Reshaping a minibinder against FliJ

The target is the flagellar protein FliJ from Entomospira.

Target sequence: MKQFQFSLEQFLKYRTDMTNSSKSALAGKIGAIQLLEQEIEEGKKRAKQNFLSSRELFNIQDLRQSELYSEFQLEKCDKAKEQIRRLENEKREIQRLYQERLKSQLVLEHLKEKTYQKYLKRERYVTQIRLDDMINSLVHADNDDEAKEVGDQDARIW

Starting binder: DDDDDDDDDDDDDAIRRAQLWILFYLRLARNFVILLLDDVKKKKDGGDTEEEEEELEEILEALDEAIEAVEKLLAQ

Predicted structure:
């Protein structure tokens, strides 16, 4: 008896939770950047289509409206690119934090594994001692008048 | 005599309208060149795209100069 218990288990849980929090925040930044990239591609598609349609215009007011629309789409894309640059900076900082927290978590996981292996060695050793003691008790009970002692314990160390 | 004065006014109006048409079309073309530059930069990684990018940037600069010149003419 016998159950393995890791003395730093609550610390490991805390570090795992912090790592997972950073991982979720990183995924959020990646998703936000992807949405903005999609908005930029859609805006560029609308601006290209507007240019292609403008080649058939013969009215100067319609041409002016087409030019203003094109500038509006480009301005929206520039603003989205600026947001992406800000999010990329934030993503890099969260990625650094995530890697740091993951390293800290892995240190404790490695320590837990080492401690578990020491526990398994101790359990095998204790079990072997109990078996040797039981066998020795049975031998002594069968040899009541045996005055000679088994002084060499080498076989029992096995 | 008075017809000559009317003809001069009509010529000025037609010139100003042509300058506005040129300005708006130059601005549209400039915006399209910007879209082409974005496409080339996105596909980059090849040396061939680097030459195309340089050519498009030269075209963009020329368009900006032409737009500035037309804007000066219209401001007169």
């Amino acid at each position: 008896m016998k159950q393995f218990q890791f003395s730093l288990e609550q610390f490991l849980k805390y570090r795992t939770d912090m790592t997972n929090s950073s991982k979720s925040a990183l995924a959020g930044k990646i998703g936000a950047i992807q949405l903005l990239e999609q908005e930029i591609e859609e805006g560029k598609k609308r601006a290209k289509q507007n240019f292609l349609s403008s080649r058939e215009l013969f009215n100067i007011q319609d041409l002016r409206q087409s030019e203003l629309y094109s500038e509006f789409q480009l301005e929206k894309c520039d603003k989205a690119k600026e947001q992406i640059r800000r999010l990329e900076n934030e993503k890099r900082e969260i990625q650094r934090l995530y890697q740091e927290r993951l390293k800290s978590q892995l240190v404790l996981e490695h320590l837990k594994e080492k401690t578990y292996q020491k526990y398994l060695k101790r359990e095998r050793y204790v079990t072997q001692i109990r078996l040797d003691d039981m066998i020795n008790s049975l031998v002594h009970a069968d040899n009541d008048d045996e005055a000679k002692e088994v002084g060499d314990q080498d076989a029992r160390i096995w | 005599d008075d017809d000559d004065d009317d003809d001069d006014d009509d010529d000025d109006d037609a010139i100003r309208r042509a300058q506005l048409w040129i300005l708006f079309y130059l601005r549209l073309a400039r915006n399209f060149v910007i879209l082409l530059l974005d496409d080339v930069k996105k596909k980059k990684d090849g040396g061939d795209t680097e030459e195309e990018e340089e050519e498009l940037e030269e075209i963009l600069e020329a368009l900006d100069e032409a737009i500035e010149a037309v804007e000066k003419l219209l401001a007169q």

All structures and binding effects described here are computed predictions, not experimental measurements.

The first step applies Asn31Phe/Asp38Thr/Lys42Ile to the binder's first helix. Asn31 hydrogen-bonds to target Ser70, while Asp38 and Lys42 form salt bridges with target Lys81 and Glu41. With the starting binder as the baseline, these swaps sharply lower predicted affinity, so it remains the parent sequence. No dependable bound arrangement emerges, perhaps because so much polar pairing goes at once.

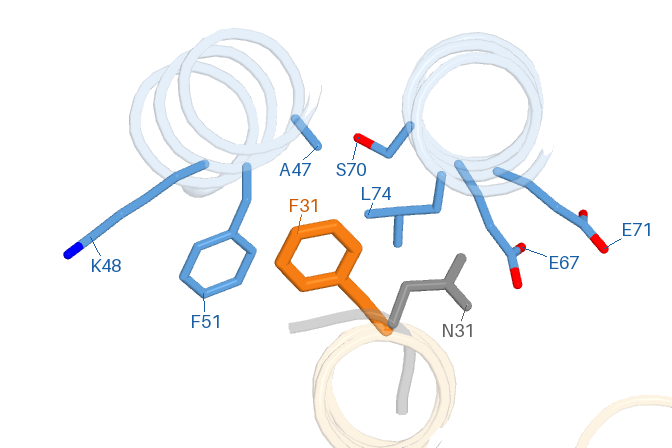
Asn31Phe beside target Ser70, Glu71 and Leu74, with the old side chain gray, the new one orange and target residues blue. The close-ups each come from a single predicted structure, whose polar contacts are dashed; some don't hold up in repeat predictions, and the text doesn't count them.

Next comes Leu35Trp/Lys42His. Leu35 lies among target Lys44, Ala47, Lys48 and Leu74, two helical turns from Lys42. Introducing the pair leaves predicted affinity about unchanged, and the parent stays. Trp35 loses target Lys48 but reaches Gly43, Gln73 and Cys77, while His42 finds no lasting partner. The broad indole may offset the missing salt bridge.

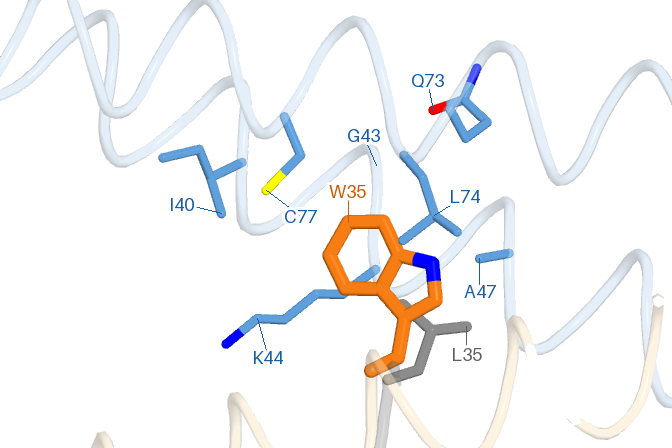
Leu35Trp among target Gly43, Lys44, Ala47, Gln73, Leu74 and Cys77.

In Ile15Asn/Leu28Gly/Glu50Asp, only Leu28 starts at the interface, nestled against target Phe51, Leu63, Ser66 and Glu67. Modelled binding trails the parent's by a wide margin, and the variant is dropped. Its placement on FliJ is uncertain. Glycine probably both leaves a cavity and loosens the helix, though the other swaps may contribute.

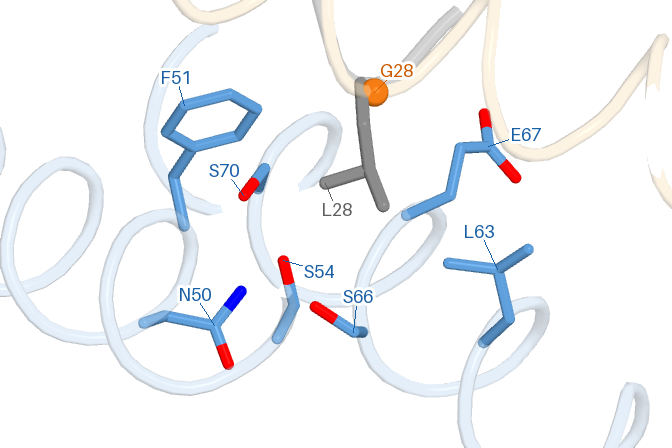
Leu28Gly facing target Phe51, Leu63, Ser66 and Glu67.

Trp21Asp/Ile34Gln/Asp38Asn alters residues that meet target Leu63, Leu74 and Lys81, respectively. Against the parent sequence, computed affinity falls steeply, and nothing is kept. There is no reliable complex to inspect, but polar groups should cover those leucines poorly, and asparagine lacks the charge for a salt bridge.

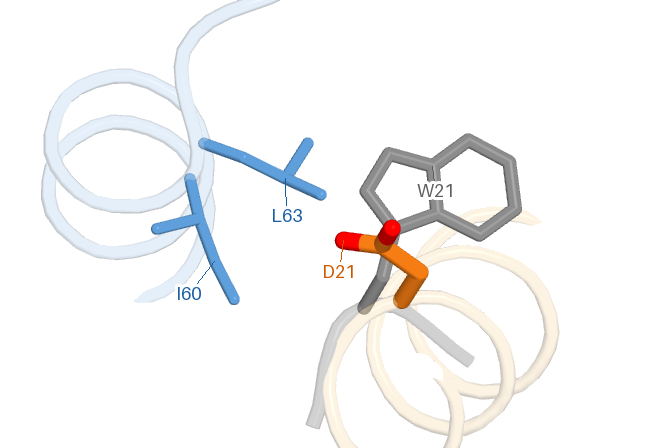
Trp21Asp laid onto the parent's pose, near target Ile60 and Leu63.

Asn31His/Lys42Arg replaces the binder's partners for target Ser70 and Glu41. Introducing it greatly decreases expected affinity, so the parent stands. The variant settles into no clear position. Since arginine preserves the charge, I suspect the histidine ring fits badly where the small amide sat, although the swaps are not tested separately.

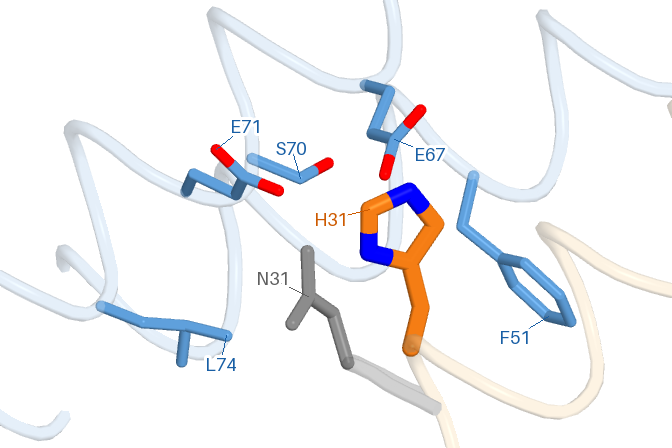
Asn31His next to target Ser70, Glu71 and Leu74.

The next step is Ala29Glu/Glu52Ala. Ala29 only grazes target Phe51, and Glu52, on the binder's second helix, has no regular contact with FliJ. Predicted binding surpasses the parent's, and this variant becomes the parent sequence. Glu29 now rests against target Phe51, plausibly through its methylene groups. Ala52 stays out of contact but could help indirectly, so neither swap can claim the gain alone.

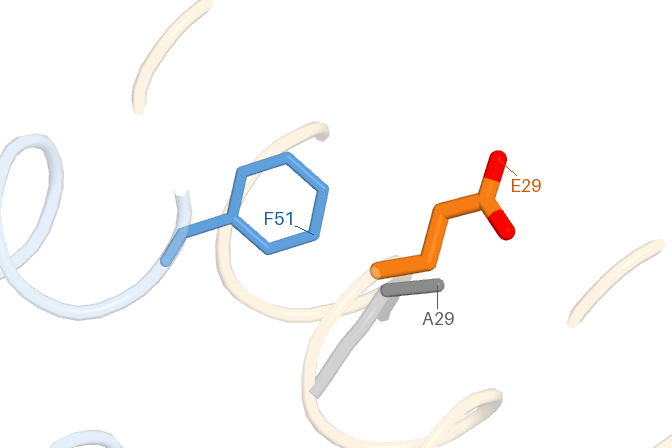
Ala29Glu alongside target Phe51.

On that background comes Trp21Leu/Tyr25Met/Asp38Leu. Trp21 here spreads over target Phe58, Asn59, Ile60 and Leu63, Tyr25 shares that leucine, and Asp38 bridges target Lys44 and Lys81. Relative to the new parent, predicted affinity is far lower, and the swaps are discarded. No convincing binding mode appears. Leucine would likely cover less surface than the indole at 21, and cannot balance the lysines' charge at 38.

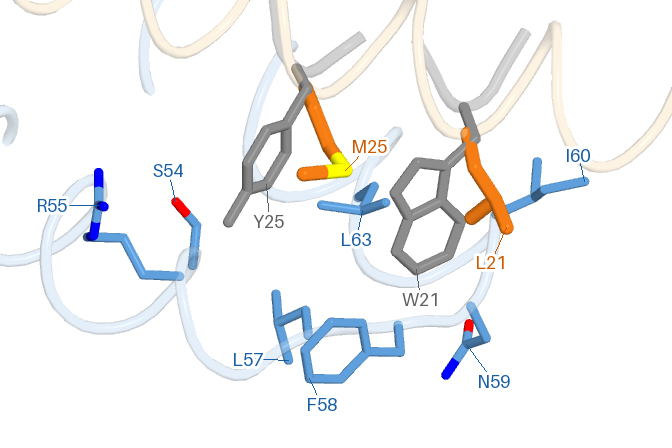
Trp21Leu/Tyr25Met near target Phe58, Asn59, Ile60 and Leu63.

Glu29Leu/Phe32Ala/Leu35Tyr changes a connected patch: Glu29 and Phe32 touch target Phe51, while Phe32 and Leu35 touch target Lys48. Introducing the set cuts modelled affinity severely, and the parent is retained. The geometry is unresolved, though alanine may leave a gap where the phenyl ring lay. Bulk at 35 is a less obvious cause, given that tryptophan was accommodated.

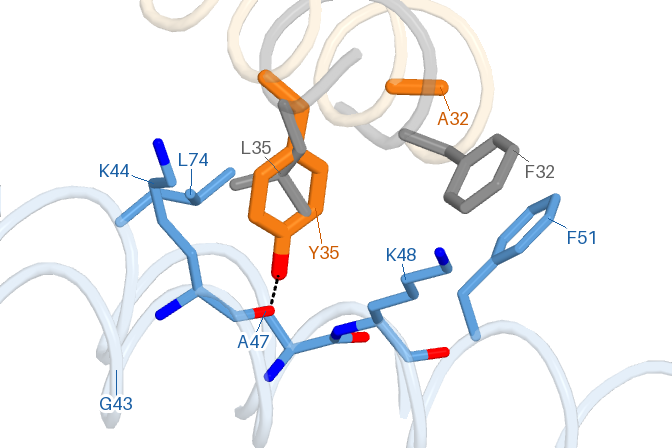
Phe32Ala/Leu35Tyr opposite target Lys44, Ala47, Lys48, Phe51 and Leu74.

In Arg17Tyr/Phe24Leu, the outgoing arginine just brushes target Ile60, and the phenylalanine lies on target Ile60, Leu63 and Arg64. The variant is predicted to bind more tightly than the parent and takes its place. Tyr17 and the binder's unchanged Leu20 both settle against target Ile60, while Leu24 keeps the ring's partners and adds target Glu67. Better burial of the isoleucine may explain the joint gain.

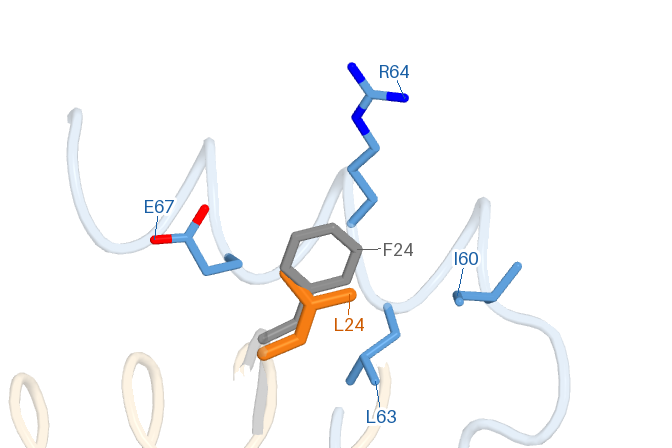
Phe24Leu among target Ile60, Leu63, Arg64 and Glu67.

Leu24Met/Lys42Met then exchanges that new leucine and the lysine paired with target Glu41. With the parent sequence as the baseline, computed affinity drops, and the pair is set aside. Both Met24 and Leu20 lose target Ile60, and Met42 merely skims target Lys44. Looser packing and the missing salt bridge could each contribute.

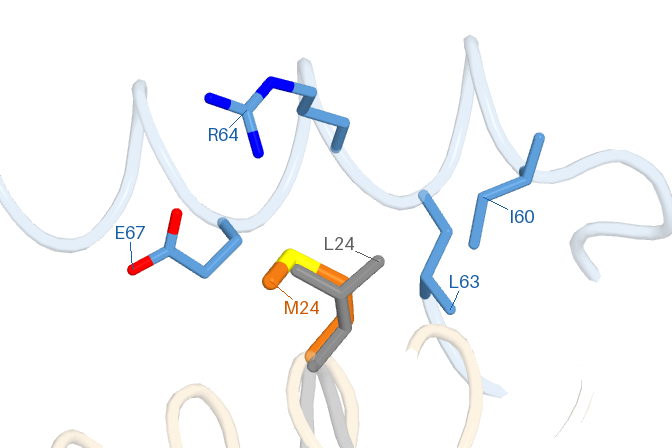
Leu24Met with target Ile60, Leu63, Arg64 and Glu67.

Arg27Lys/Leu35Ala follows. Arg27 leans on target Glu67, and Leu35 on target Lys44, Ala47 and Lys48. Introducing these swaps decreases predicted affinity drastically, leaving the parent in place. The binder cannot be positioned with confidence. Lysine keeps the charge at 27, so the likelier problem is that alanine is too short to reach the aliphatic stems of the target's lysines.

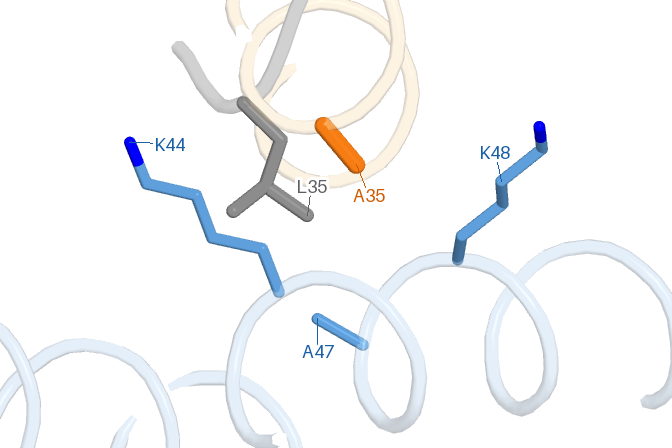
Leu35Ala facing target Lys44, Ala47 and Lys48.

With Tyr25Trp/Leu28Ile, both original residues contact target Leu63, and Leu28 also meets target Phe51 and Glu67. Expected binding resembles that of the parent, which is kept. Trp25 turns toward target Phe51, Ser54 and Arg55, and Ile28 adds target Ser66. Farther along, Leu35 loses target Ala47 and Lys48, and Asp39 loses its salt bridge to that lysine, so gains and losses may cancel.

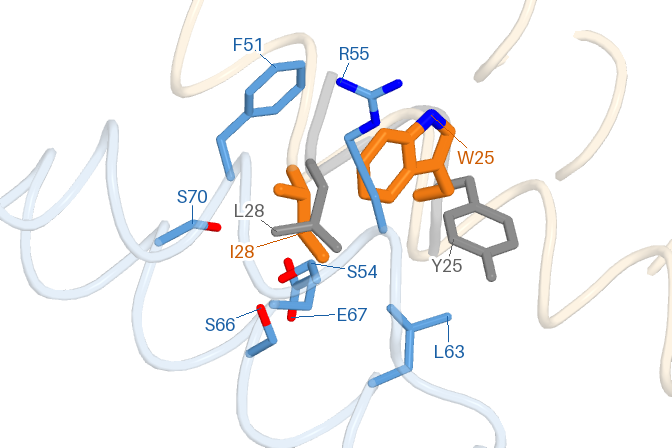
Tyr25Trp/Leu28Ile near target Phe51, Ser54, Arg55, Leu63 and Ser66.

Leu20Ala/Asn31Asp acts on a leucine touching target Ile60 and an amide now hydrogen-bonded to target Ser70 and Glu71. Compared with the parent, modelled affinity is much lower, and neither swap survives. No trustworthy complex results. Aspartate cannot donate the amide's hydrogen bonds and would probably repel the glutamate, while alanine may uncover the isoleucine.

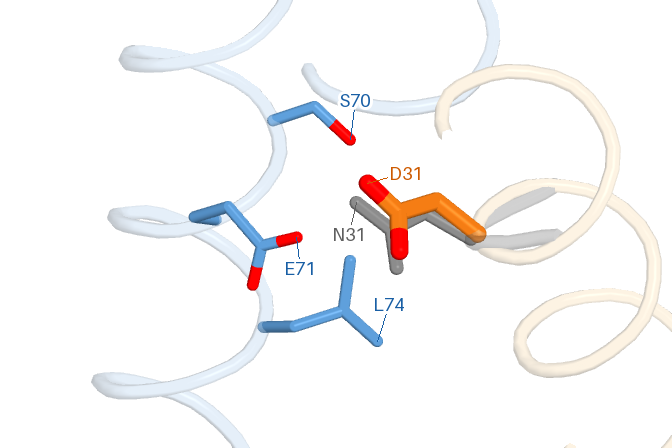
Asn31Asp laid onto the parent's pose, beside target Ser70, Glu71 and Leu74.

In Ile34Asp/Asp38His, the isoleucine starts against target Leu74 and the original aspartate between target Lys44 and Lys81. Introducing the pair reduces predicted affinity heavily, so the parent continues. Although the new contacts cannot be established, a carboxylate moved one turn back apparently cannot replace both the hydrophobic contact and the salt bridges.

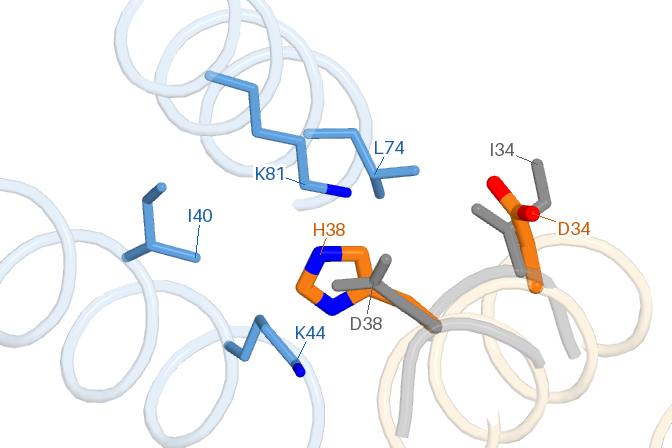
Ile34Asp/Asp38His laid onto the parent's pose, near target Lys44, Leu74 and Lys81.

Leu24Phe/Glu29Lys restores the ring at 24, beside target Ile60 and Leu63, and reverses the charge at 29, now only lightly touching target Phe51. Computed binding is similar to the parent's, and the parent stays. Phe24 gives up target Glu67, Lys29 lies on target Phe51, and Tyr25 shifts to that ring from target Leu63. This suggests that reach matters more than charge at 29.

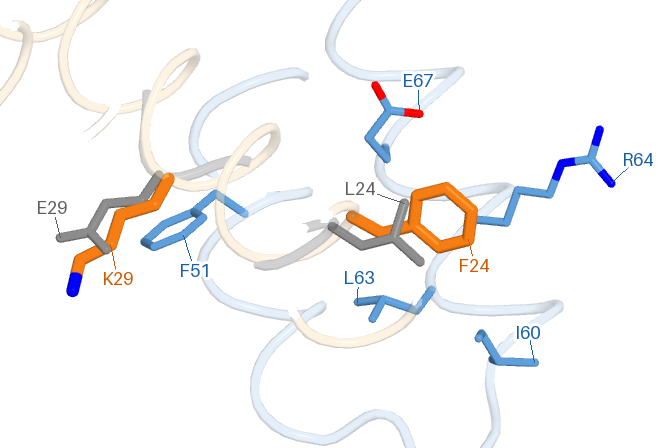
Leu24Phe/Glu29Lys with target Phe51, Ile60, Leu63, Arg64 and Glu67.

Tyr17Gln/Tyr25Lys/Glu29Gln replaces the tyrosines on target Ile60 and Leu63, along with the glutamate near target Phe51. Against the parent sequence, it raises predicted affinity and is adopted. Gln17 scarcely reaches target Ile60, Lys25 keeps target Leu63, and Gln29 sits against target Phe51. That closer contact may help, but the contacts do not clearly explain the gain.

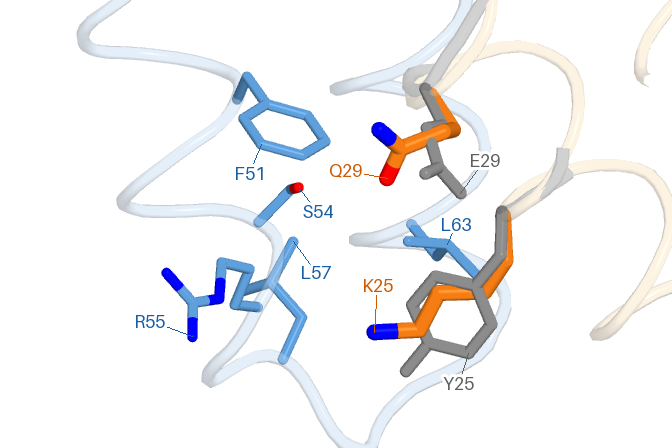
Tyr25Lys/Glu29Gln near target Phe51, Ser54, Arg55, Leu57 and Leu63.

This variant is the best of the run, with predicted binding far stronger than at the start. Its net changes are Arg17Gln/Phe24Leu/Tyr25Lys/Ala29Gln/Glu52Ala.

Final binder: DDDDDDDDDDDDDAIRQAQLWILLKLRLQRNFVILLLDDVKKKKDGGDTEEAEEELEEILEALDEAIEAVEKLLAQ

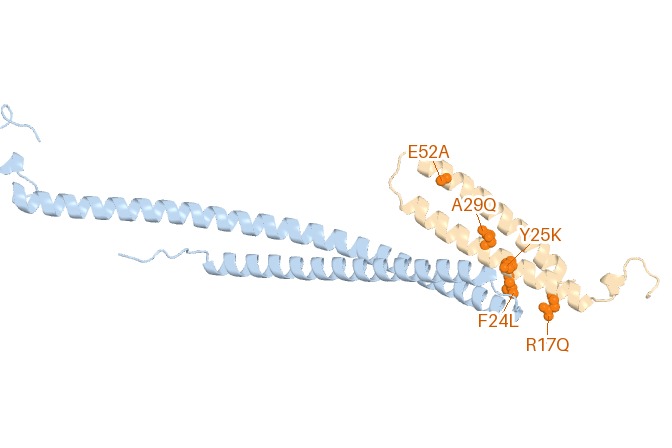
The final complex, with the target pale blue, the binder pale orange and side chains that differ from the start as orange spheres.

The predictions favor a binder that lays one helix along FliJ, although swaps always came in groups, so individual preferences are inferences. A hydrophobic stripe carries the interface: Leu20, Trp21 and Leu24 around target Ile60 and Leu63, Leu28 and Phe32 on target Phe51, and Ile34 and Leu35 by target Leu74. Phenylalanine at 24, isoleucine at 28 and tryptophan at 35 appear tolerated. Binder positions 17 and 25 need not be aromatic, and 29 seems to suit a long polar side chain, charged or neutral.

Among polar contacts, the predictions favor keeping Asn31 for target Ser70 and Glu71, and Asp38 for target Lys44 and Lys81. Every variant altering either fares far worse. Arg27 lies against target Glu67, the never-varied Asp39 pairs with target Lys44 and Lys48, and Lys42 makes a seemingly more expendable bridge to target Glu41. The changes to avoid are shrinking the stripe to alanine or glycine, putting carboxylates into it, replacing the amide at 31 and removing the negative charge at 38.